A threonine in a helix of the target offered a binder two things at once: a hydroxyl for hydrogen bonding and a methyl group for packing. The target was a Zn-ribbon-containing, possibly RNA-binding protein from Lunatimonas lonarensis, perhaps a single domain of it, and the binder was a 118-residue nanobody.

Target sequence: MQWQQKDSSRKRDTAPLKDVFDELLEAYRIKDRYNERKVVAEWESLMGKTVASRTSSISVKNRILYIRLSSGAIKKELMMHKSKVMDLIAEKYGDQVIKDIVFL

Starting nanobody: QVQLVESGGGLVQPGGSLRLSCAASGFTFSNAEMNWYRQVPGQGLEWVTSILTLGITFYADSVKGRFTVSRDNPKSTVSLQMNSLKPEDTGVYYCMANRLDDPGIEHWGQGTQVTVSS

Structure prediction before any mutation:
Amino acid sequence: MQWQQKDSSRKRDTAPLKDVFDELLEAYRIKDRYNERKVVAEWESLMGKTVASRTSSISVKNRILYIRLSSGAIKKELMMHKSKVMDLIAEKYGDQVIKDIVFL
Amino acid sequence: QVQLVESGGGLVQPGGSLRLSCAASGFTFSNAEMNWYRQVPGQGLEWVTSILTLGITFYADSVKGRFTVSRDNPKSTVSLQMNSLKPEDTGVYYCMANRLDDPGIEHWGQGTQVTVSS
């Protein structure tokens, strides 16, 4: 009766509050990890062609976005405006996806 | 239909100033990166400056400190203030847009002539 217990949870409304809470948290974590990958995949549509064409590598590890730029001038300018880039990422993907940017 | 129309070009003496303007229509201006390029006689097309949707600006080394790009999203315009002009700045200046939703597409204006001559 396992499958019936799982399906019947909706009918009986007796799922423990902790289990419902844990399901919500896991769903948000999956969404955040999916959006984490989208930051990298959609970098050009996020930052535009000038920045993207001069980005030699981009990756995420432990919610930190690592960006290597082939132009020192563009790197310096983005570093000075890091908070604007962070705000843009938060607006599009959520504020729990990327916690910092490191310019390599 | 995307349109970009440059204006403000002209003849100026070395050391003088000009302000170029580019009026945009046919797309959501606030979602486009705006760029200035120039065609110098006898040379290829040269990137001059870019301004991102976030307002962050980048300049070619040859113009840094002398040129200032700005955008006015409510008016759908991008401007280029050119100070301390040199004969080497002579050329046709083009406005170009890359929309964020299709950044591989370049939208170009027809250009405006800038001549710096003593």

All structures and binding changes described here were computed, and none was checked by measurement. Residues are numbered sequentially along each chain, without an antibody numbering scheme. Each mutant was compared with the parent sequence, meaning the best design up to that point.

## E33R

Binder E33, in CDR1, hydrogen-bonded to the target's threonine, T50, and to the backbone of target K49 and T50. The E33R mutant was predicted to underperform the parent sequence by a wide margin.

It could not be placed on the target with confidence. A carboxylate accepts hydrogen bonds, whereas arginine donates them, so the substitution probably broke this network while bringing a positive charge near K49.

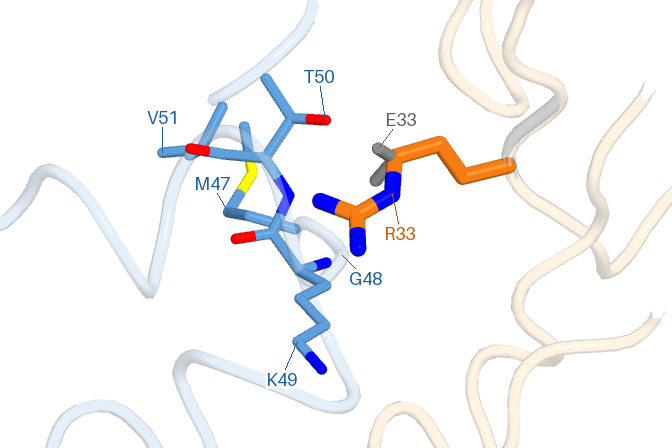
E33R is laid onto the earlier design's pose beside target K49 and T50, with the old side chain gray, the new one orange and target residues blue. Each close-up shows one of several predicted models, with close polar atoms joined by dashes; a bond that most other predictions lack is treated as absent in the text.

## I56T

Binder I56, in CDR2, packed against target H81. I56T gave what was likely a much poorer binder than the parent sequence, according to the prediction.

No reliable binding geometry emerged. Threonine keeps isoleucine's branching but is shorter and polar, which suggested that this spot needed more hydrocarbon surface.

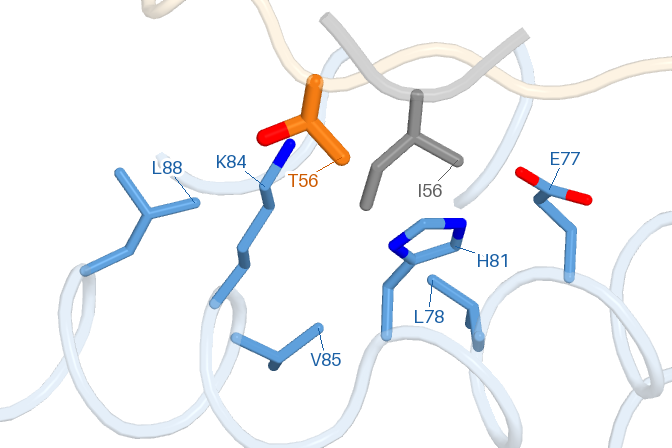
I56T is shown with target L78, H81 and K84.

## L54V

Binder L54, also in CDR2, rested on target L88. With L54V, the model suggested, the nanobody might well bind more avidly, and this mutant became the parent sequence.

Valine kept the L88 contact. Elsewhere, binder N35 gained a hydrogen bond to target T50, and binder I56 reached target K84. The shorter side chain, branched at its beta carbon, may have let the loop settle more favorably.

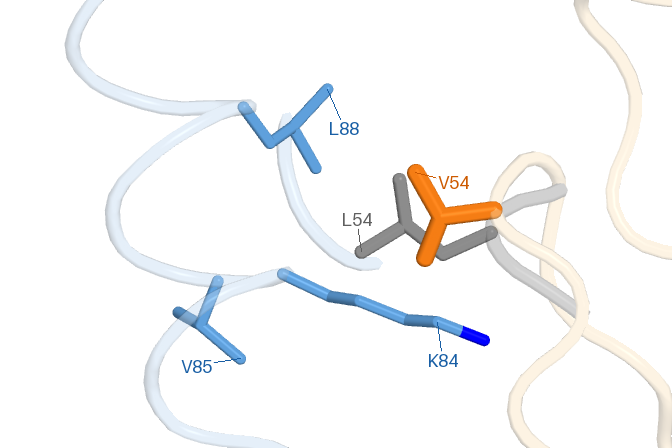
L54V is shown with target K84, V85 and L88.

## S50Q

The binder's S50, in CDR2, both packed against and hydrogen-bonded to the target's T50. In the calculation, S50Q seemed to hurt binding severely.

The modelled complex was too uncertain to interpret. Glutamine can also hydrogen-bond, but it was probably too long for a space where serine already touched its partner.

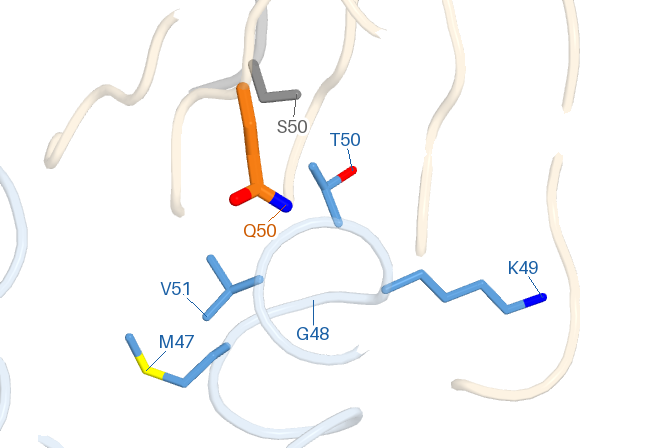
S50Q is shown with target K49, T50 and V51.

## L52P

Binder L52, in CDR2, had packed on target V51 in the starting design but now only grazed M47 and V51. With L52P, the predicted binding ranked far below that of the parent sequence.

Proline merely brushed M47, and binder P103 in CDR3 lost its contact with target E44. The short ring probably covered less of the hydrophobic surface, and may also have strained the loop.

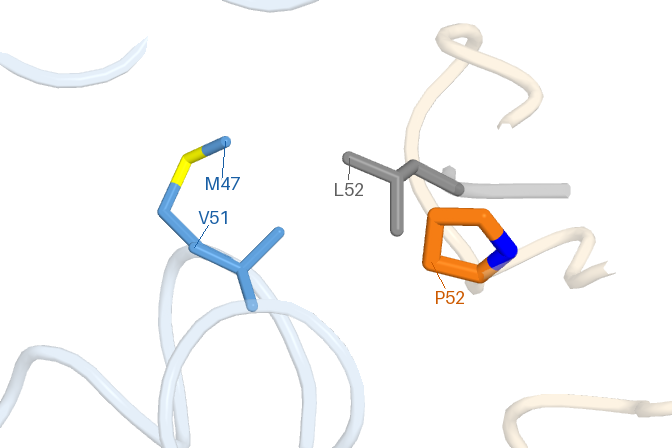
L52P is shown with target M47 and V51.

## L100V

Binder L100, in CDR3, lay against target S45. The L100V mutant was predicted to fall well short of the parent sequence.

Valine still packed on S45, so the contacts did not explain the loss. Leucine's extra reach or its backbone preferences may have mattered.

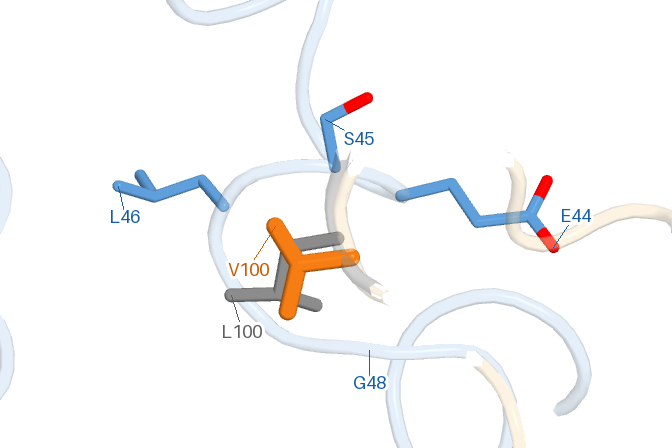
L100V is shown with target E44, S45 and L46.

## V54I and E106D

Binder V54 touched target L88, while binder E106, in CDR3, formed a salt bridge with target K49. V54I and E106D together made a likely better binder by computation, and both were carried into the parent sequence.

I54 packed on K84 as well as L88, although binder I56 gave up its own K84 contact. D106 kept the salt bridge and also packed against K49. Isoleucine added reach while retaining valine's branching, and aspartate offered the same charge on a shorter arm. Either or both could have helped, since neither was tried alone.

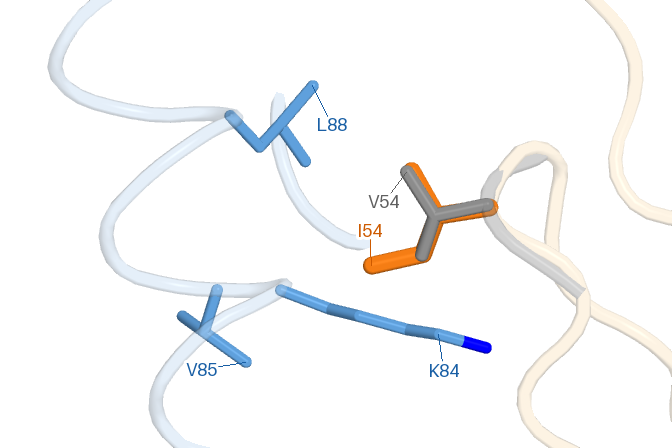
V54I is shown with target K84, V85 and L88.

## L52G

L52G removed the binder side chain that lightly touched target M47 and V51. The prediction was that this mutant might well bind far less avidly than the parent sequence.

Glycine made no persistent contact with the target. Despite its marginal contacts, leucine had perhaps been filling space or supporting the shape of CDR2.

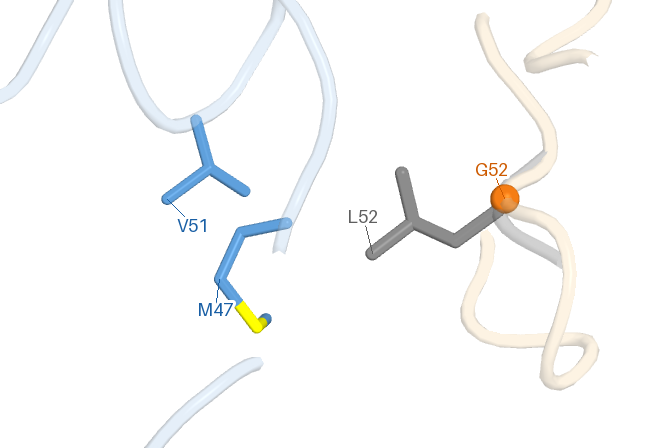
L52G is shown with target M47 and V51.

## L52V

L52V put a smaller hydrophobic residue in place of the same leucine, at the edge of target M47 and V51. It appeared to do great harm to predicted binding.

Valine kept only a faint contact with M47. As with proline and glycine, the side chain was probably too short, and hydrophobic character alone did not make up for that.

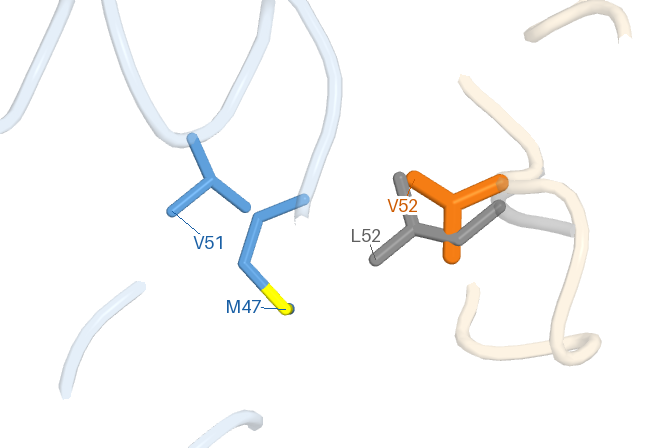
L52V is shown with target M47 and V51.

## I56F

I56F introduced an aromatic ring where the binder's isoleucine met target H81. As a binder, the mutant was expected to rank far beneath the parent sequence.

The ring spread over target M47, L78, H81, K84 and V85, but contacts vanished elsewhere: binder E33 left target G48, I54 left K84, and L100 left S45. The bulky group may have propped the surfaces apart, enriching one patch at the expense of the overall fit.

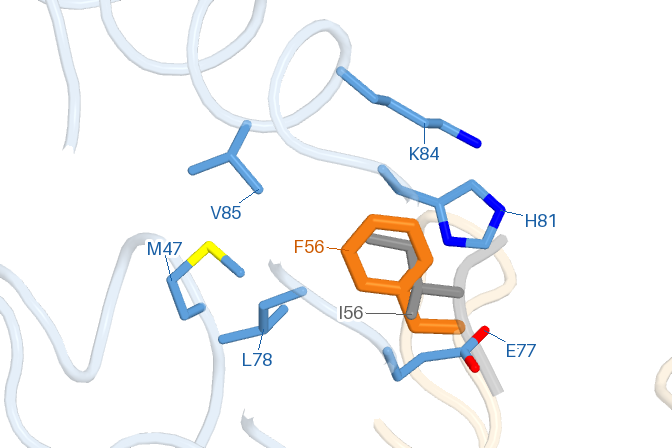
I56F is shown with target M47, L78, H81, K84 and V85.

## F58G

Binder F58, in CDR2, covered target T50, V51, I74, E77 and L78. The F58G mutant was computed to trail the parent sequence badly.

It yielded no trustworthy pose. The ring had bridged two helical stretches of the target across a largely nonpolar surface, and removing it probably took away a main anchor.

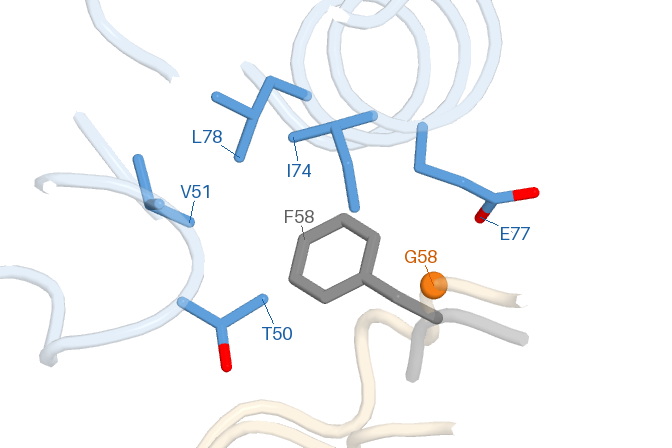
F58G is shown with target T50, V51, I74, E77 and L78.

## L52F

L52F enlarged the binder residue that skimmed target M47 and V51. Its predicted binding was about on par with that of the parent sequence, which therefore kept leucine.

Phenylalanine packed on target M47, G48 and L88, and the binder's framework residue W47 gained a contact with target T50. The position evidently had room for a large hydrophobic group, though the cost of fitting a rigid ring may have offset the added packing.

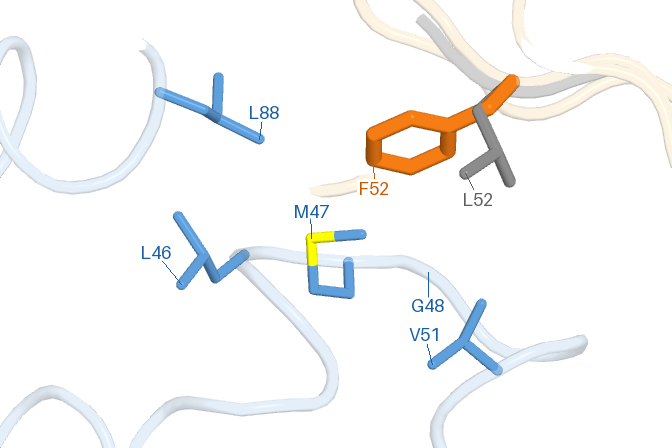
L52F is shown with target M47, G48, V51 and L88.

## I56L

I56L exchanged the binder residue on target H81 for its isomer. The model indicated that the mutant might well bind less avidly than the parent sequence.

Leucine still packed on H81, but binder I54 lost target K84. Moving the branch point may have disturbed this neighbor. Together with the threonine and phenylalanine mutants, this suggested that size, shape and nonpolar character all counted here.

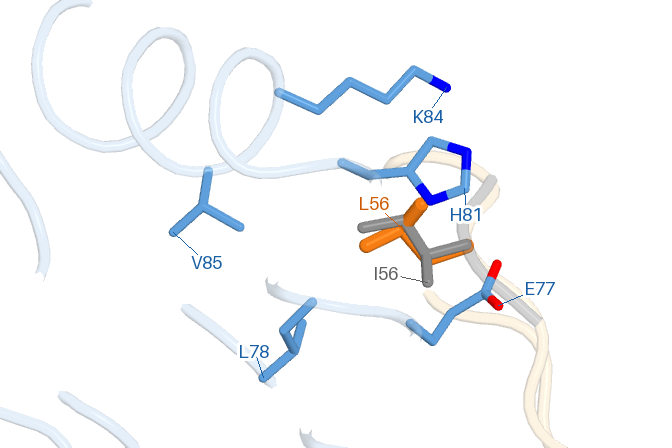
I56L is shown with target L78, H81 and K84.

## L52M

L52M replaced the binder's leucine, still only loosely touching target M47 and V51, with an unbranched side chain. It seemed to help binding in the prediction and was adopted into the parent sequence.

Methionine packed against target M47, and binder I56 regained K84. A long, flexible, nonpolar chain could plausibly reach the surface that shorter residues missed, and adapt to it more easily than phenylalanine.

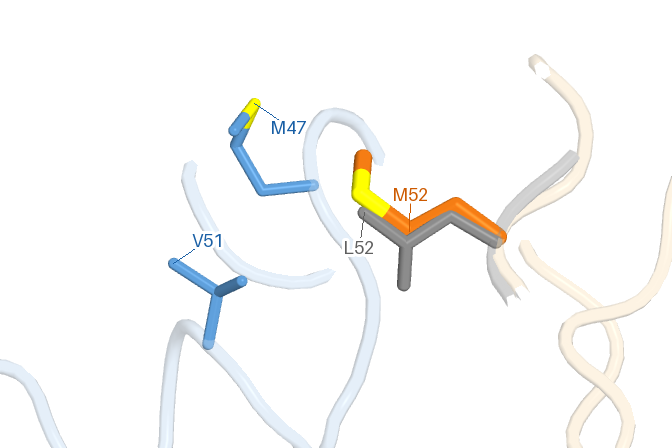
L52M is shown with target M47 and V51.

## F58M and N98Q

Binder F58 spanned target T50, V51, I74, E77 and L78, and binder N98, in CDR3, packed on target K49. With F58M and N98Q, the nanobody was predicted to rank below the parent sequence.

M58 retained T50, V51 and I74 but lost E77 and L78, the latter now touched by binder I56. Q98 still packed on K49. The narrower coverage at position 58 was a plausible cause, but the effects of the two substitutions could not be separated.

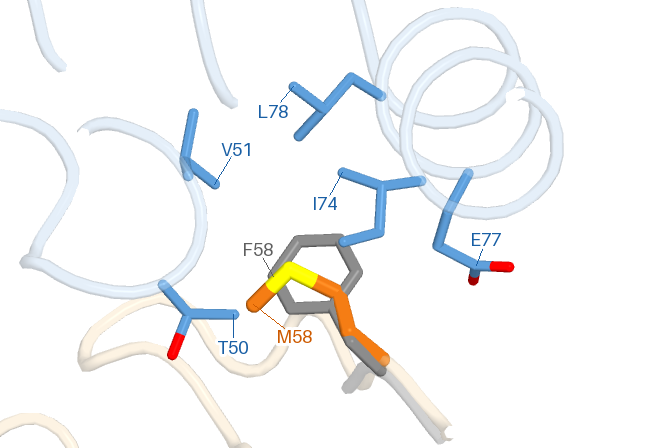
F58M is shown with target T50, V51, I74, E77 and L78.

## M52N

M52N placed a polar amide where the binder's methionine packed on target M47. The mutant was predicted to underperform the parent sequence heavily.

Asparagine scarcely reached M47, and binder I56 again lost target K84. Being both short and polar, it was probably ill suited to a position where only the larger hydrophobic residues had fared well.

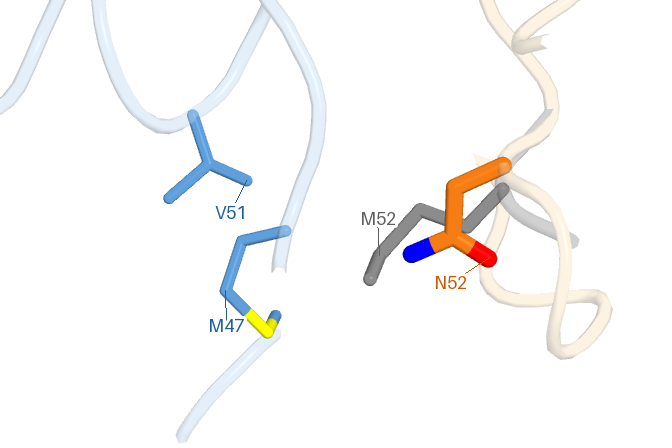
M52N is shown with target M47 and V51.

## What the target favored

The best design differed from the start by L52M, L54I and E106D. It was predicted to bind far better than the starting nanobody, with a confidently modelled interface.

Final nanobody: QVQLVESGGGLVQPGGSLRLSCAASGFTFSNAEMNWYRQVPGQGLEWVTSIMTIGITFYADSVKGRFTVSRDNPKSTVSLQMNSLKPEDTGVYYCMANRLDDPGIDHWGQGTQVTVSS

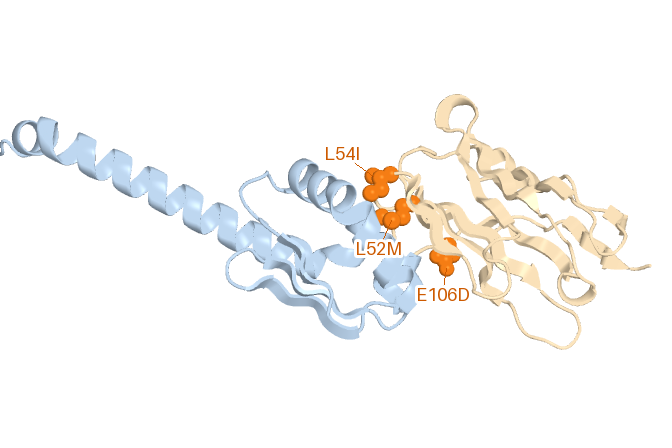
The final complex is shown with the target pale blue, the binder pale orange and the side chains that differ from the start as orange spheres.

Around target T50, the predictions favored a close polar network: an acidic residue at binder position 33 and a small hydroxyl at 50, joined by N35 and flanked by W47. In CDR3 they favored leucine at 100 against target S45 and retained an acid at 106 opposite target K49, with aspartate preferred only as tested alongside V54I.

Across the nonpolar surface, they favored a distinct shape at each CDR2 position: a broad aromatic ring at 58 over target V51, I74 and L78, isoleucine at 56 against H81, a beta-branched hydrophobic residue at 54 against L88, and a long, flexible one at 52 against M47.

They weighed against charge reversal at binder position 33, a long side chain at 50, short or polar residues at 52, and trimming 58 or 100. At 56, a smaller polar residue, a ring and even an isomer were all disfavored, and extra local contacts brought no predicted gain when they came at the cost of packing elsewhere.